Engineer: The target is VapC20, an endonuclease that cuts 23S ribosomal RNA.

Target sequence: MNTKRLLLDTVFIQALLNRRDQYHFQSRAAFPMVREALEVWVTQAVLTEVGNALSGIDRSAAVQFIEQCYQTVNVRVVSVDRALLMRALRLYGSRQDKTWGLTDCISFAVMQEQGLLEALTADEHFVQAGYRALLLNP

Starting minibinder, 67 residues: MKEKYEKLLEAMEEKAKNGDAASLLLYLLLVAMKHDDDDDDDDEAFLDFFLSSSGDEYKDIKEILEK

The predicted pose of the binder on its target:
């Protein structure tokens, strides 16, 4: 039984949507792991970025994907409420030595709170924050 | 080629309503394949691999791919 609990990041979706992405093959190769995952967590900030990424490609697919995230049994959507955003901003502001985006910091706050250790991403910022980036080191 | 992925998308959209995270991400991959200008043998090989390794769950989707 697979007990993995994974954080879904925008970079994974970008890799999946673009054949020319450096990590496109790795995004496909991750599918068996995703199929076996106990939980896949996604923040509303990432969902917003996915919607933006699809806006020029297939707006109906974006609506379908985002709405279905709320209905899929092993997908956990995290609302970006004021408390979460303020925790992310404290991290964002405190790491003057990093180039971490705010969406990443929201994800890091969720991962810390929920005890998540692995993310579907090739973004090195996750490694810098102490997490496993599954498109870099599965 | 794009027509084939349109049929796959319609079937996968319905499947994803009762699926898991992998079904949902497969839906997005099919969207990308539909809108890609290039045909790629790797696309069909991946779909065949993933769908065949999933038992009967994706049987109707696999039948569309094989036509």

What is the site like?

Analyst: It is a mostly helical, hydrophobic surface bordered by arginines and other polar residues. The binder lays its second helix across it. All structures and binding outcomes here are computational estimates, and none has been measured.

Engineer: Each variant builds on the incumbent, the best design so far, and replaces it only if predicted to bind better. Residues are the binder's unless marked as the target's.

Consider leucine in place of Lys17, glutamine in place of His35, histidine in place of Asp40 and valine in place of Phe46. Does that raise, lower or preserve binding?

Analyst: It lowers predicted binding. Position 35 loses its hydrogen bond to target Asp58, and loop position 40 trades a salt bridge with target Arg19 for a hydrogen bond. Valine still meets target Arg28 and Phe31, but probably covers them less well.

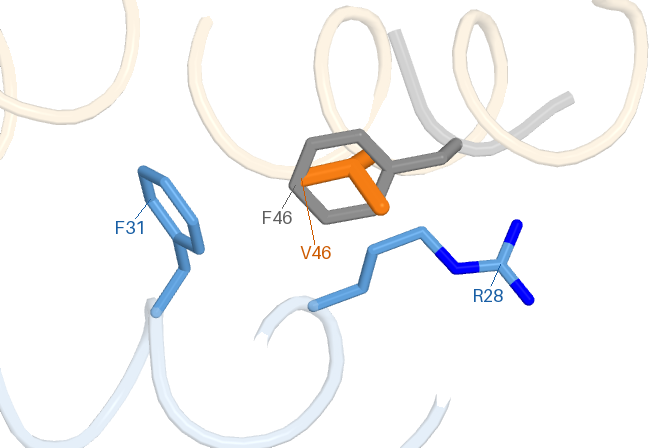
Valine (orange) in place of Phe46 (gray), with target Arg28 and Phe31 (blue). Only one of the repeated predictions is pictured each time, with dashes for its possible hydrogen bonds; the discussion ignores those that don't recur across predictions.

Engineer: True or false: methionine in place of Ala16, with glutamate in place of both Ala22 and Asp38, would boost affinity.

Analyst: True, predicted affinity goes up, making this the incumbent. Met16, in the first helix, gains packing and a backbone hydrogen bond with target Gln68. Glu22 leaves target Val34 but forms a salt bridge with target Arg35, while Glu38 pairs with target Arg20. Any of these could contribute.

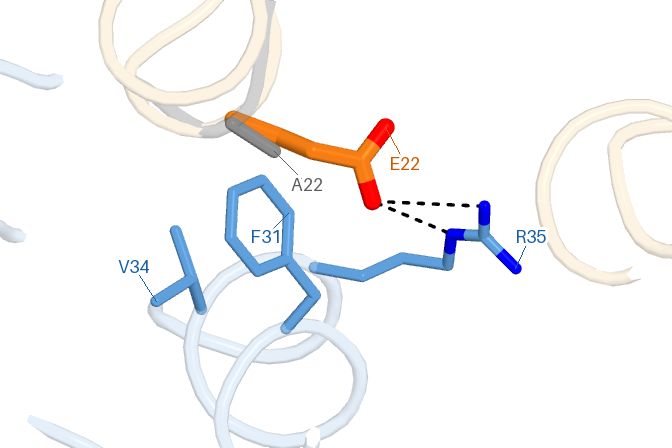
Glutamate in place of Ala22, with target Phe31, Val34 and Arg35.

Engineer: How do valine in place of Tyr27, isoleucine in place of Leu28 and leucine in place of His35 look for binding?

Analyst: Very poor; modelled binding deteriorates sharply. Tyr27 lies against target Ala61 and Gln64, which valine seems too short to reach. Leu35 cannot hydrogen-bond to target Asp58. Ile28 adds contact with target Leu16 and Leu17, apparently without compensating.

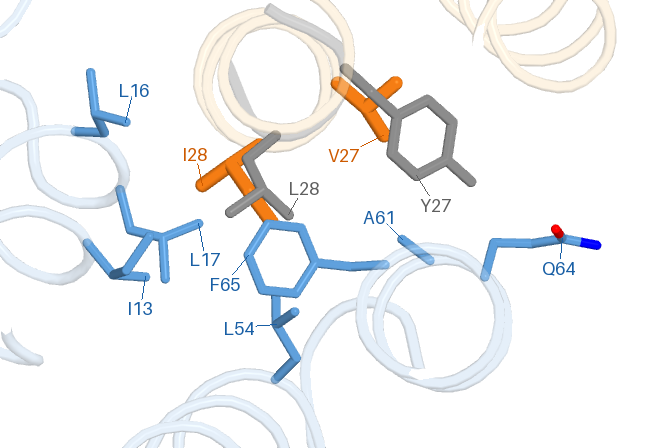
Isoleucine in place of Leu28 and valine in place of Tyr27, with target Ile13, Ala61, Gln64 and Phe65.

Engineer: Would isoleucine in place of Leu24, with asparagine in place of both His35 and Asp43, be worth keeping?

Analyst: Not especially; predicted binding barely changes, so the incumbent stays. Ile24 holds target Phe65, Gln68 and Cys69, losing target Thr72. The asparagines give up the hydrogen bond to target Asp58 and the salt bridges to target Arg19 and Arg28, perhaps offset by Lys34 pairing with that aspartate.

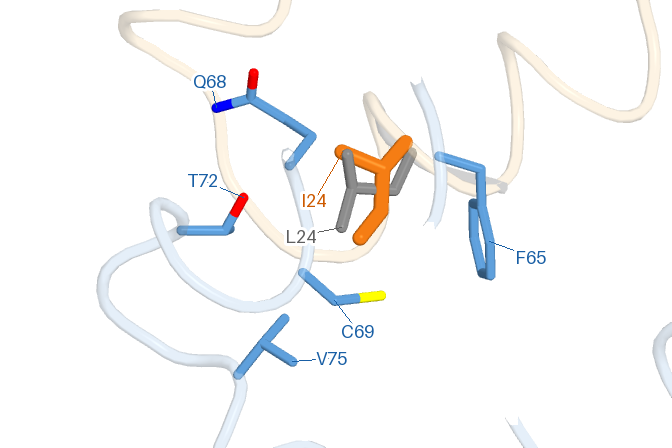
Isoleucine in place of Leu24, with target Phe65, Gln68, Cys69 and Thr72.

Engineer: Do lysine in place of Leu29, leucine in place of Val31 and asparagine in place of Asp43 weaken binding?

Analyst: Yes, greatly, in the prediction. Leu31 adds contact with target Ile57, and Lys29 hydrogen-bonds to target His24. However, the lysine puts positive charge beside target Arg28 just as position 43 stops countering it, so repulsion is plausible.

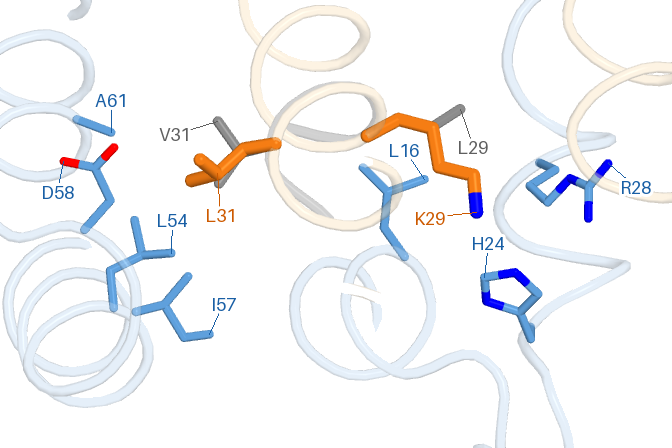
Lysine in place of Leu29 and leucine in place of Val31, with target His24, Arg28 and Ile57.

Engineer: Does the variant with phenylalanine in place of Leu24, isoleucine in place of Tyr27 and leucine in place of His35 show enhanced affinity?

Analyst: No, computed affinity is much diminished. The original residues line the target from Ile57 to Thr72, but this variant cannot be placed reliably, so its contacts offer no explanation.

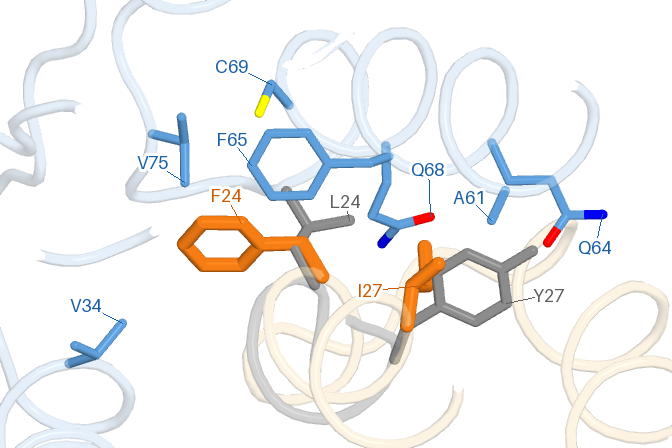
Phenylalanine in place of Leu24 and isoleucine in place of Tyr27, with target Ala61, Gln64 and Phe65.

Engineer: Consider aspartate in place of Lys17, proline in place of Leu25, alanine in place of Leu28 and valine in place of Glu38. Does binding rise, fall or hold?

Analyst: It is predicted to fall steeply, leaving the arrangement uncertain. The leucines cover hydrophobic target residues including Phe12, Ile13 and Phe65. Removing them probably empties the interface's centre, and proline may distort the helix.

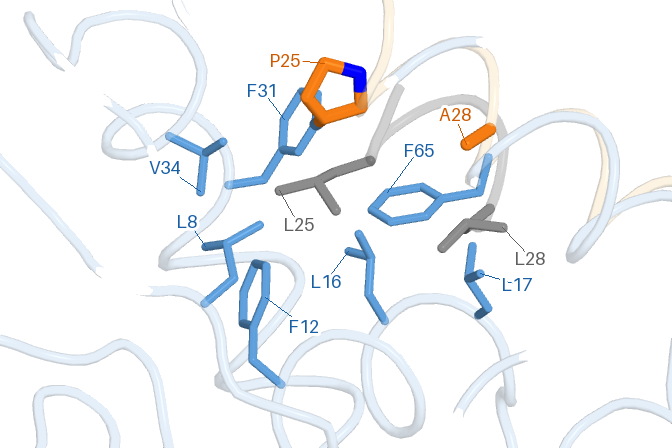
Proline in place of Leu25 and alanine in place of Leu28, with target Phe12, Phe31 and Phe65.

Engineer: True or false: alanine in place of both Asp20 and Glu22, arginine in place of Ala32 and glycine in place of Met33 would boost affinity.

Analyst: False; expected affinity drops heavily, and no dependable complex emerges. Ala32 sits against target Leu17, where a long, charged arginine may not fit. Glycine could also loosen the second helix.

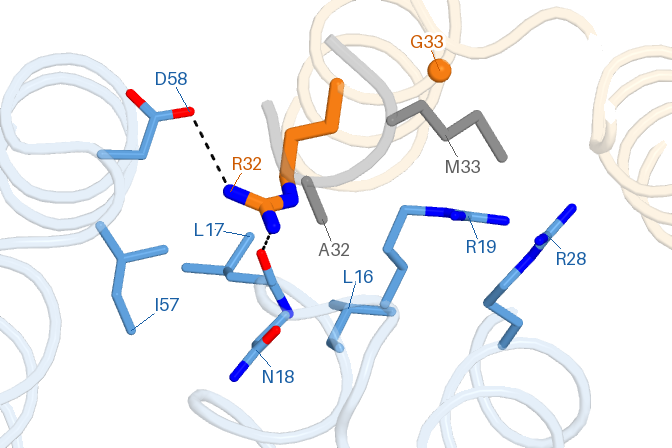
Arginine in place of Ala32 and glycine in place of Met33, with target Leu17, Arg19 and Arg28.

Engineer: How do aspartate in place of Glu13, proline in place of Leu24 and glutamine in place of Asp42 look?

Analyst: Poor; predicted binding deteriorates. Pro24 keeps target Phe65 and Gln68 but misses target Cys69 and Thr72, while Asp13 only grazes target Gln64, where glutamate rests. Shorter reach may explain the decline.

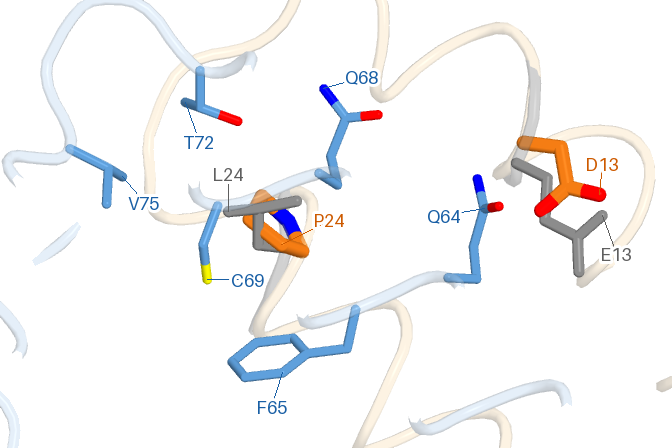
Proline in place of Leu24 and aspartate in place of Glu13, with target Gln64, Phe65 and Gln68.

Engineer: Would valine in place of Leu24, tyrosine in place of both Asp36 and Asp43, and histidine in place of Phe46 be worth adopting?

Analyst: No, modelled binding declines severely. The tyrosines remove salt bridges to target Arg19 and Arg28, and position 46 shifts from target Arg28 and Phe31 to target Leu17. Val24 loses target Gln68 and Cys69. Both charge pairing and packing appear to suffer.

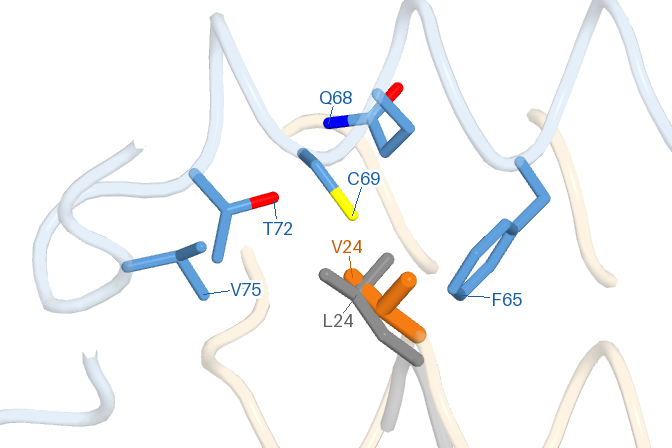
Valine in place of Leu24, with target Phe65, Gln68, Cys69 and Thr72.

Engineer: Do alanine in place of Glu22, asparagine in place of His35, tryptophan in place of Phe46 and glutamate in place of Asp60 weaken binding?

Analyst: No, they strengthen predicted binding, and all enter the incumbent. Ala22 trades its salt bridge for renewed contact with target Val34. Asn35 keeps target Ile57 but loses target Asp58, and Glu60 makes no lasting contact. Tryptophan's broader ring, on the third helix, may cover target Arg28 and Phe31 better, though its effect is not isolated.

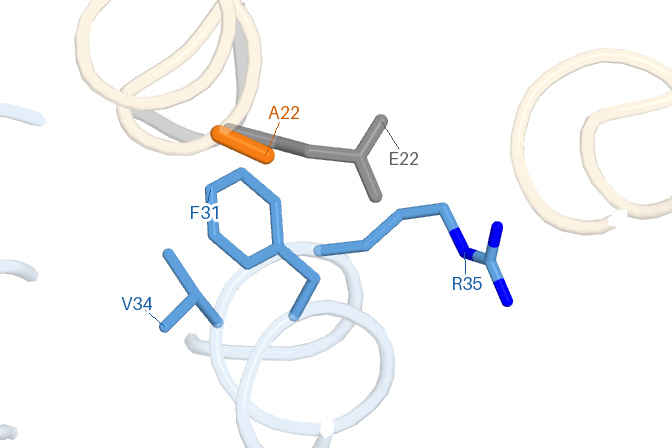
Alanine in place of Glu22, with target Phe31, Val34 and Arg35.

Engineer: Is affinity enhanced over this incumbent with isoleucine in place of Leu28, histidine in place of Val31 and aspartate in place of Phe50?

Analyst: No, it is predicted to be greatly diminished. Position 50 loses its packing against target Phe31 and Arg35, and Ile28 exchanges target Ile13 for target Leu17. A hydrogen bond from His31 to target Asp58 seems inadequate compensation.

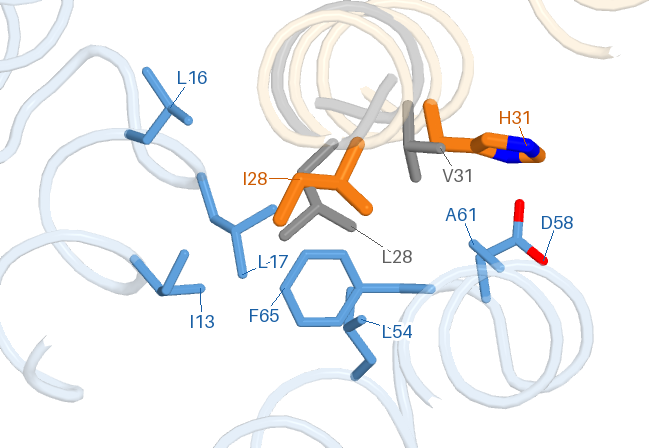
Isoleucine in place of Leu28 and histidine in place of Val31, with target Leu17, Asp58 and Phe65.

Engineer: Consider serine in place of Lys17, glutamine in place of Ala21 and methionine in place of Trp46. Does that raise, lower or preserve binding?

Analyst: It lowers computed binding substantially. Met46 loses target Phe31. Gln21 hydrogen-bonds to the target backbone at Val34, Arg35 and Ala37, but forfeits alanine's backbone bond to target Asn74, suggesting that its bulk disturbs the fit.

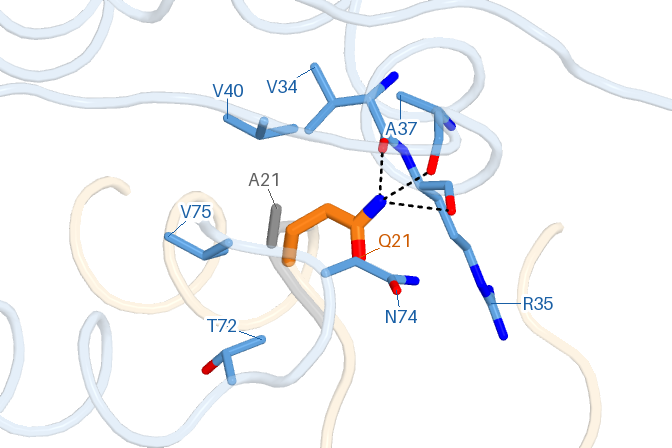
Glutamine in place of Ala21, with target Val34, Arg35, Ala37 and Asn74.

Engineer: True or false: phenylalanine in place of Leu24, isoleucine in place of Leu25, methionine in place of Leu26 and lysine in place of Ser54 would boost affinity.

Analyst: False; predicted affinity falls sharply. Ile25 loses target Leu16, Val34 and Phe65, while Phe24 swaps target Gln68 and Thr72 for target Val75. Lys54 replaces a hydrogen bond to target Arg35 with a probably repulsive positive charge.

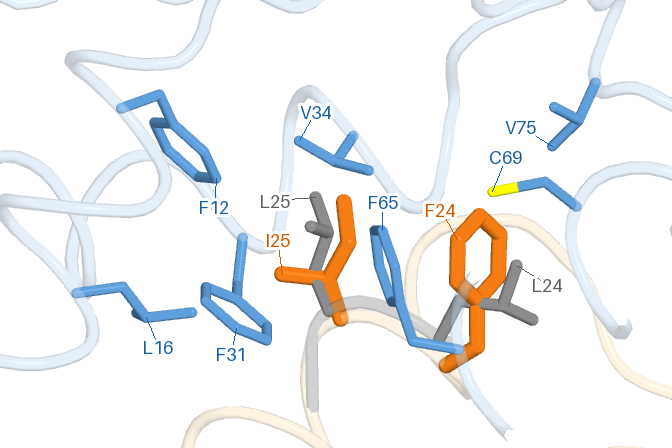
Isoleucine in place of Leu25 and phenylalanine in place of Leu24, with target Phe12, Phe31 and Phe65.

Engineer: How do tyrosine in place of Leu25, valine in place of Leu28 and glutamine in place of Glu38 look?

Analyst: Poor; modelled binding worsens. Tyr25 hydrogen-bonds to the target backbone at Ser27 and Arg28 but loses target Phe65. Although Val28 adds target Leu16 and Leu17, Trp46 comes off target Phe31. The bulkier tyrosine may unsettle neighbouring packing.

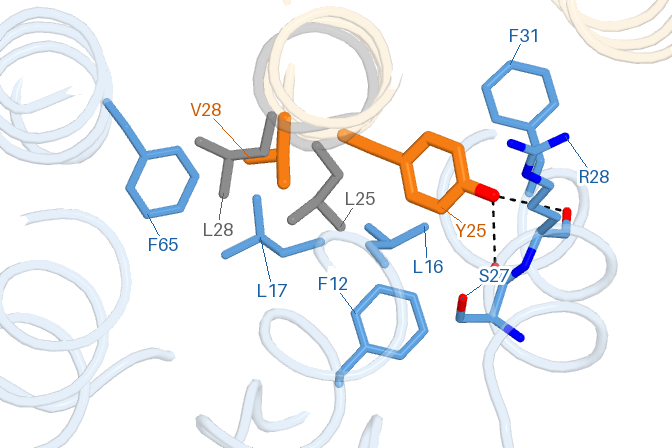
Tyrosine in place of Leu25 and valine in place of Leu28, with target Leu16, Ser27, Arg28 and Phe65.

Engineer: Would asparagine in place of Asp20, alanine in place of Met33, serine in place of Asp43 and phenylalanine in place of Trp46 be worth keeping?

Analyst: No, expected binding declines steeply. Ser43 cannot form aspartate's salt bridges to target Arg19 and Arg28, and Phe46 meets the same partners as tryptophan with a smaller ring. Together these may loosen the third helix's hold.

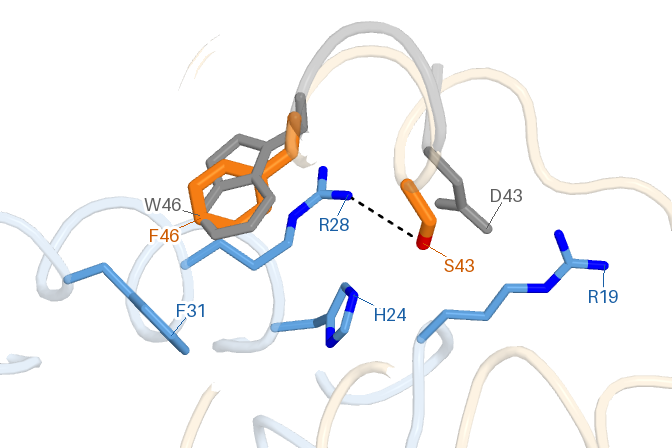
Phenylalanine in place of Trp46 and serine in place of Asp43, with target Arg19, Arg28 and Phe31.

Engineer: Do glutamate in place of Ala22, phenylalanine in place of Leu29 and serine in place of Phe49 weaken binding?

Analyst: No, predicted binding looks essentially unaffected, and the incumbent stands. Phe29 meets target Leu16 and Arg28 as leucine does, and position 49 makes no persistent contact either way. Glu22 regains its salt bridge to target Arg35, perhaps balanced by Leu25 losing target Leu16 and Phe65.

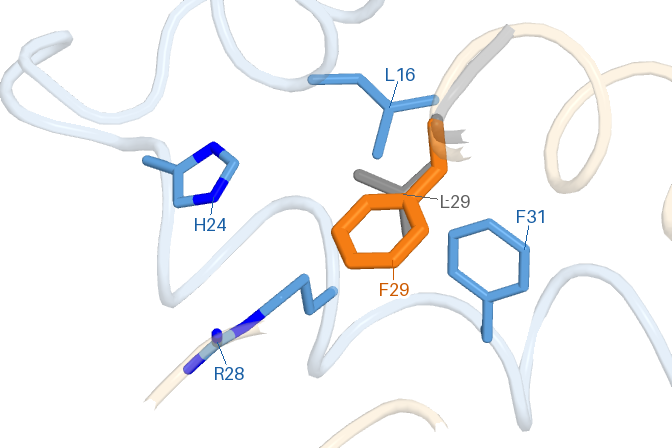
Phenylalanine in place of Leu29, with target Leu16 and Arg28.

Engineer: Is affinity enhanced with leucine in place of Met16, phenylalanine in place of Leu25, methionine in place of Leu28 and arginine in place of Ser53?

Analyst: No, computed affinity is diminished. Phe25 additionally reaches target Leu8, Ile13 and Leu120, and Met28 adds target Leu54 and Ala61, gains that do not explain a decline. Possible costs are position 16's lost backbone hydrogen bond to target Gln68 and Arg53's charge near target Arg35.

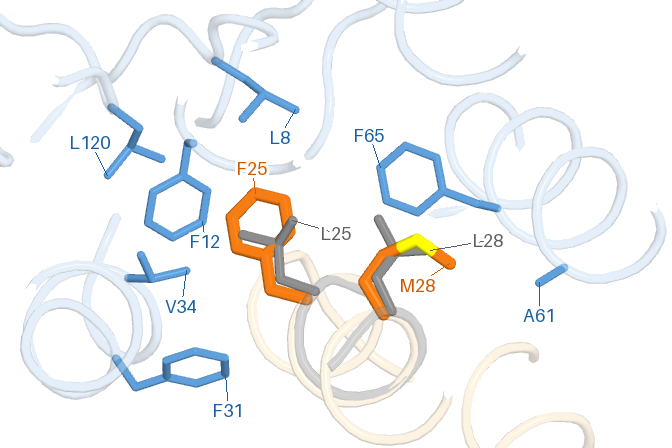
Phenylalanine in place of Leu25 and methionine in place of Leu28, with target Leu8, Phe12, Phe65 and Leu120.

Engineer: Which design is best overall?

Analyst: The one with methionine in place of Ala16, asparagine in place of His35, glutamate in place of both Asp38 and Asp60, and tryptophan in place of Phe46. Position 22 is back to alanine. It is predicted to bind far better than the start, with a confidently modelled interface.

Final sequence: MKEKYEKLLEAMEEKMKNGDAASLLLYLLLVAMKNDDEDDDDDEAWLDFFLSSSGDEYKEIKEILEK

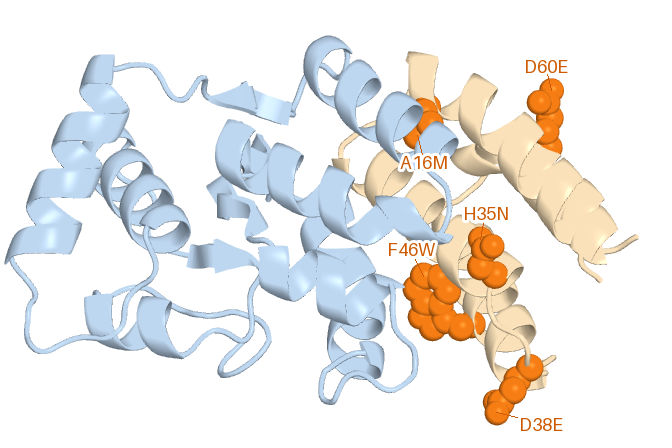
The final complex, with the target pale blue, the binder pale orange and side chains that differ from the start as orange spheres.

Engineer: What does this target want from a binder?

Analyst: The substitutions come in groups, so individual preferences are inferences. At the centre, the predictions favor a hydrophobic helix face, with Leu24, Leu25 and Leu28 against the target patch around Phe12, Ile13, Phe31 and Phe65. Isoleucine seems tolerated at 24, as does phenylalanine at 29. Alongside, they favor small alanines at 21 and 32, Tyr27 and Val31 over target Ala61, and Met16 against target Gln68.

At the rim, they favor aromatic Trp46 and Phe50 around target Phe31, aspartates at 36, 40 and 43 facing target Arg19 or Arg28, and serines at 53 and 54 hydrogen-bonding to target Arg35. They disfavor positive charge beside those arginines, proline or glycine in the second helix, and shrinking the aromatics at 27, 46 and 50. Extra contacts from larger central side chains do not by themselves bring better predicted binding.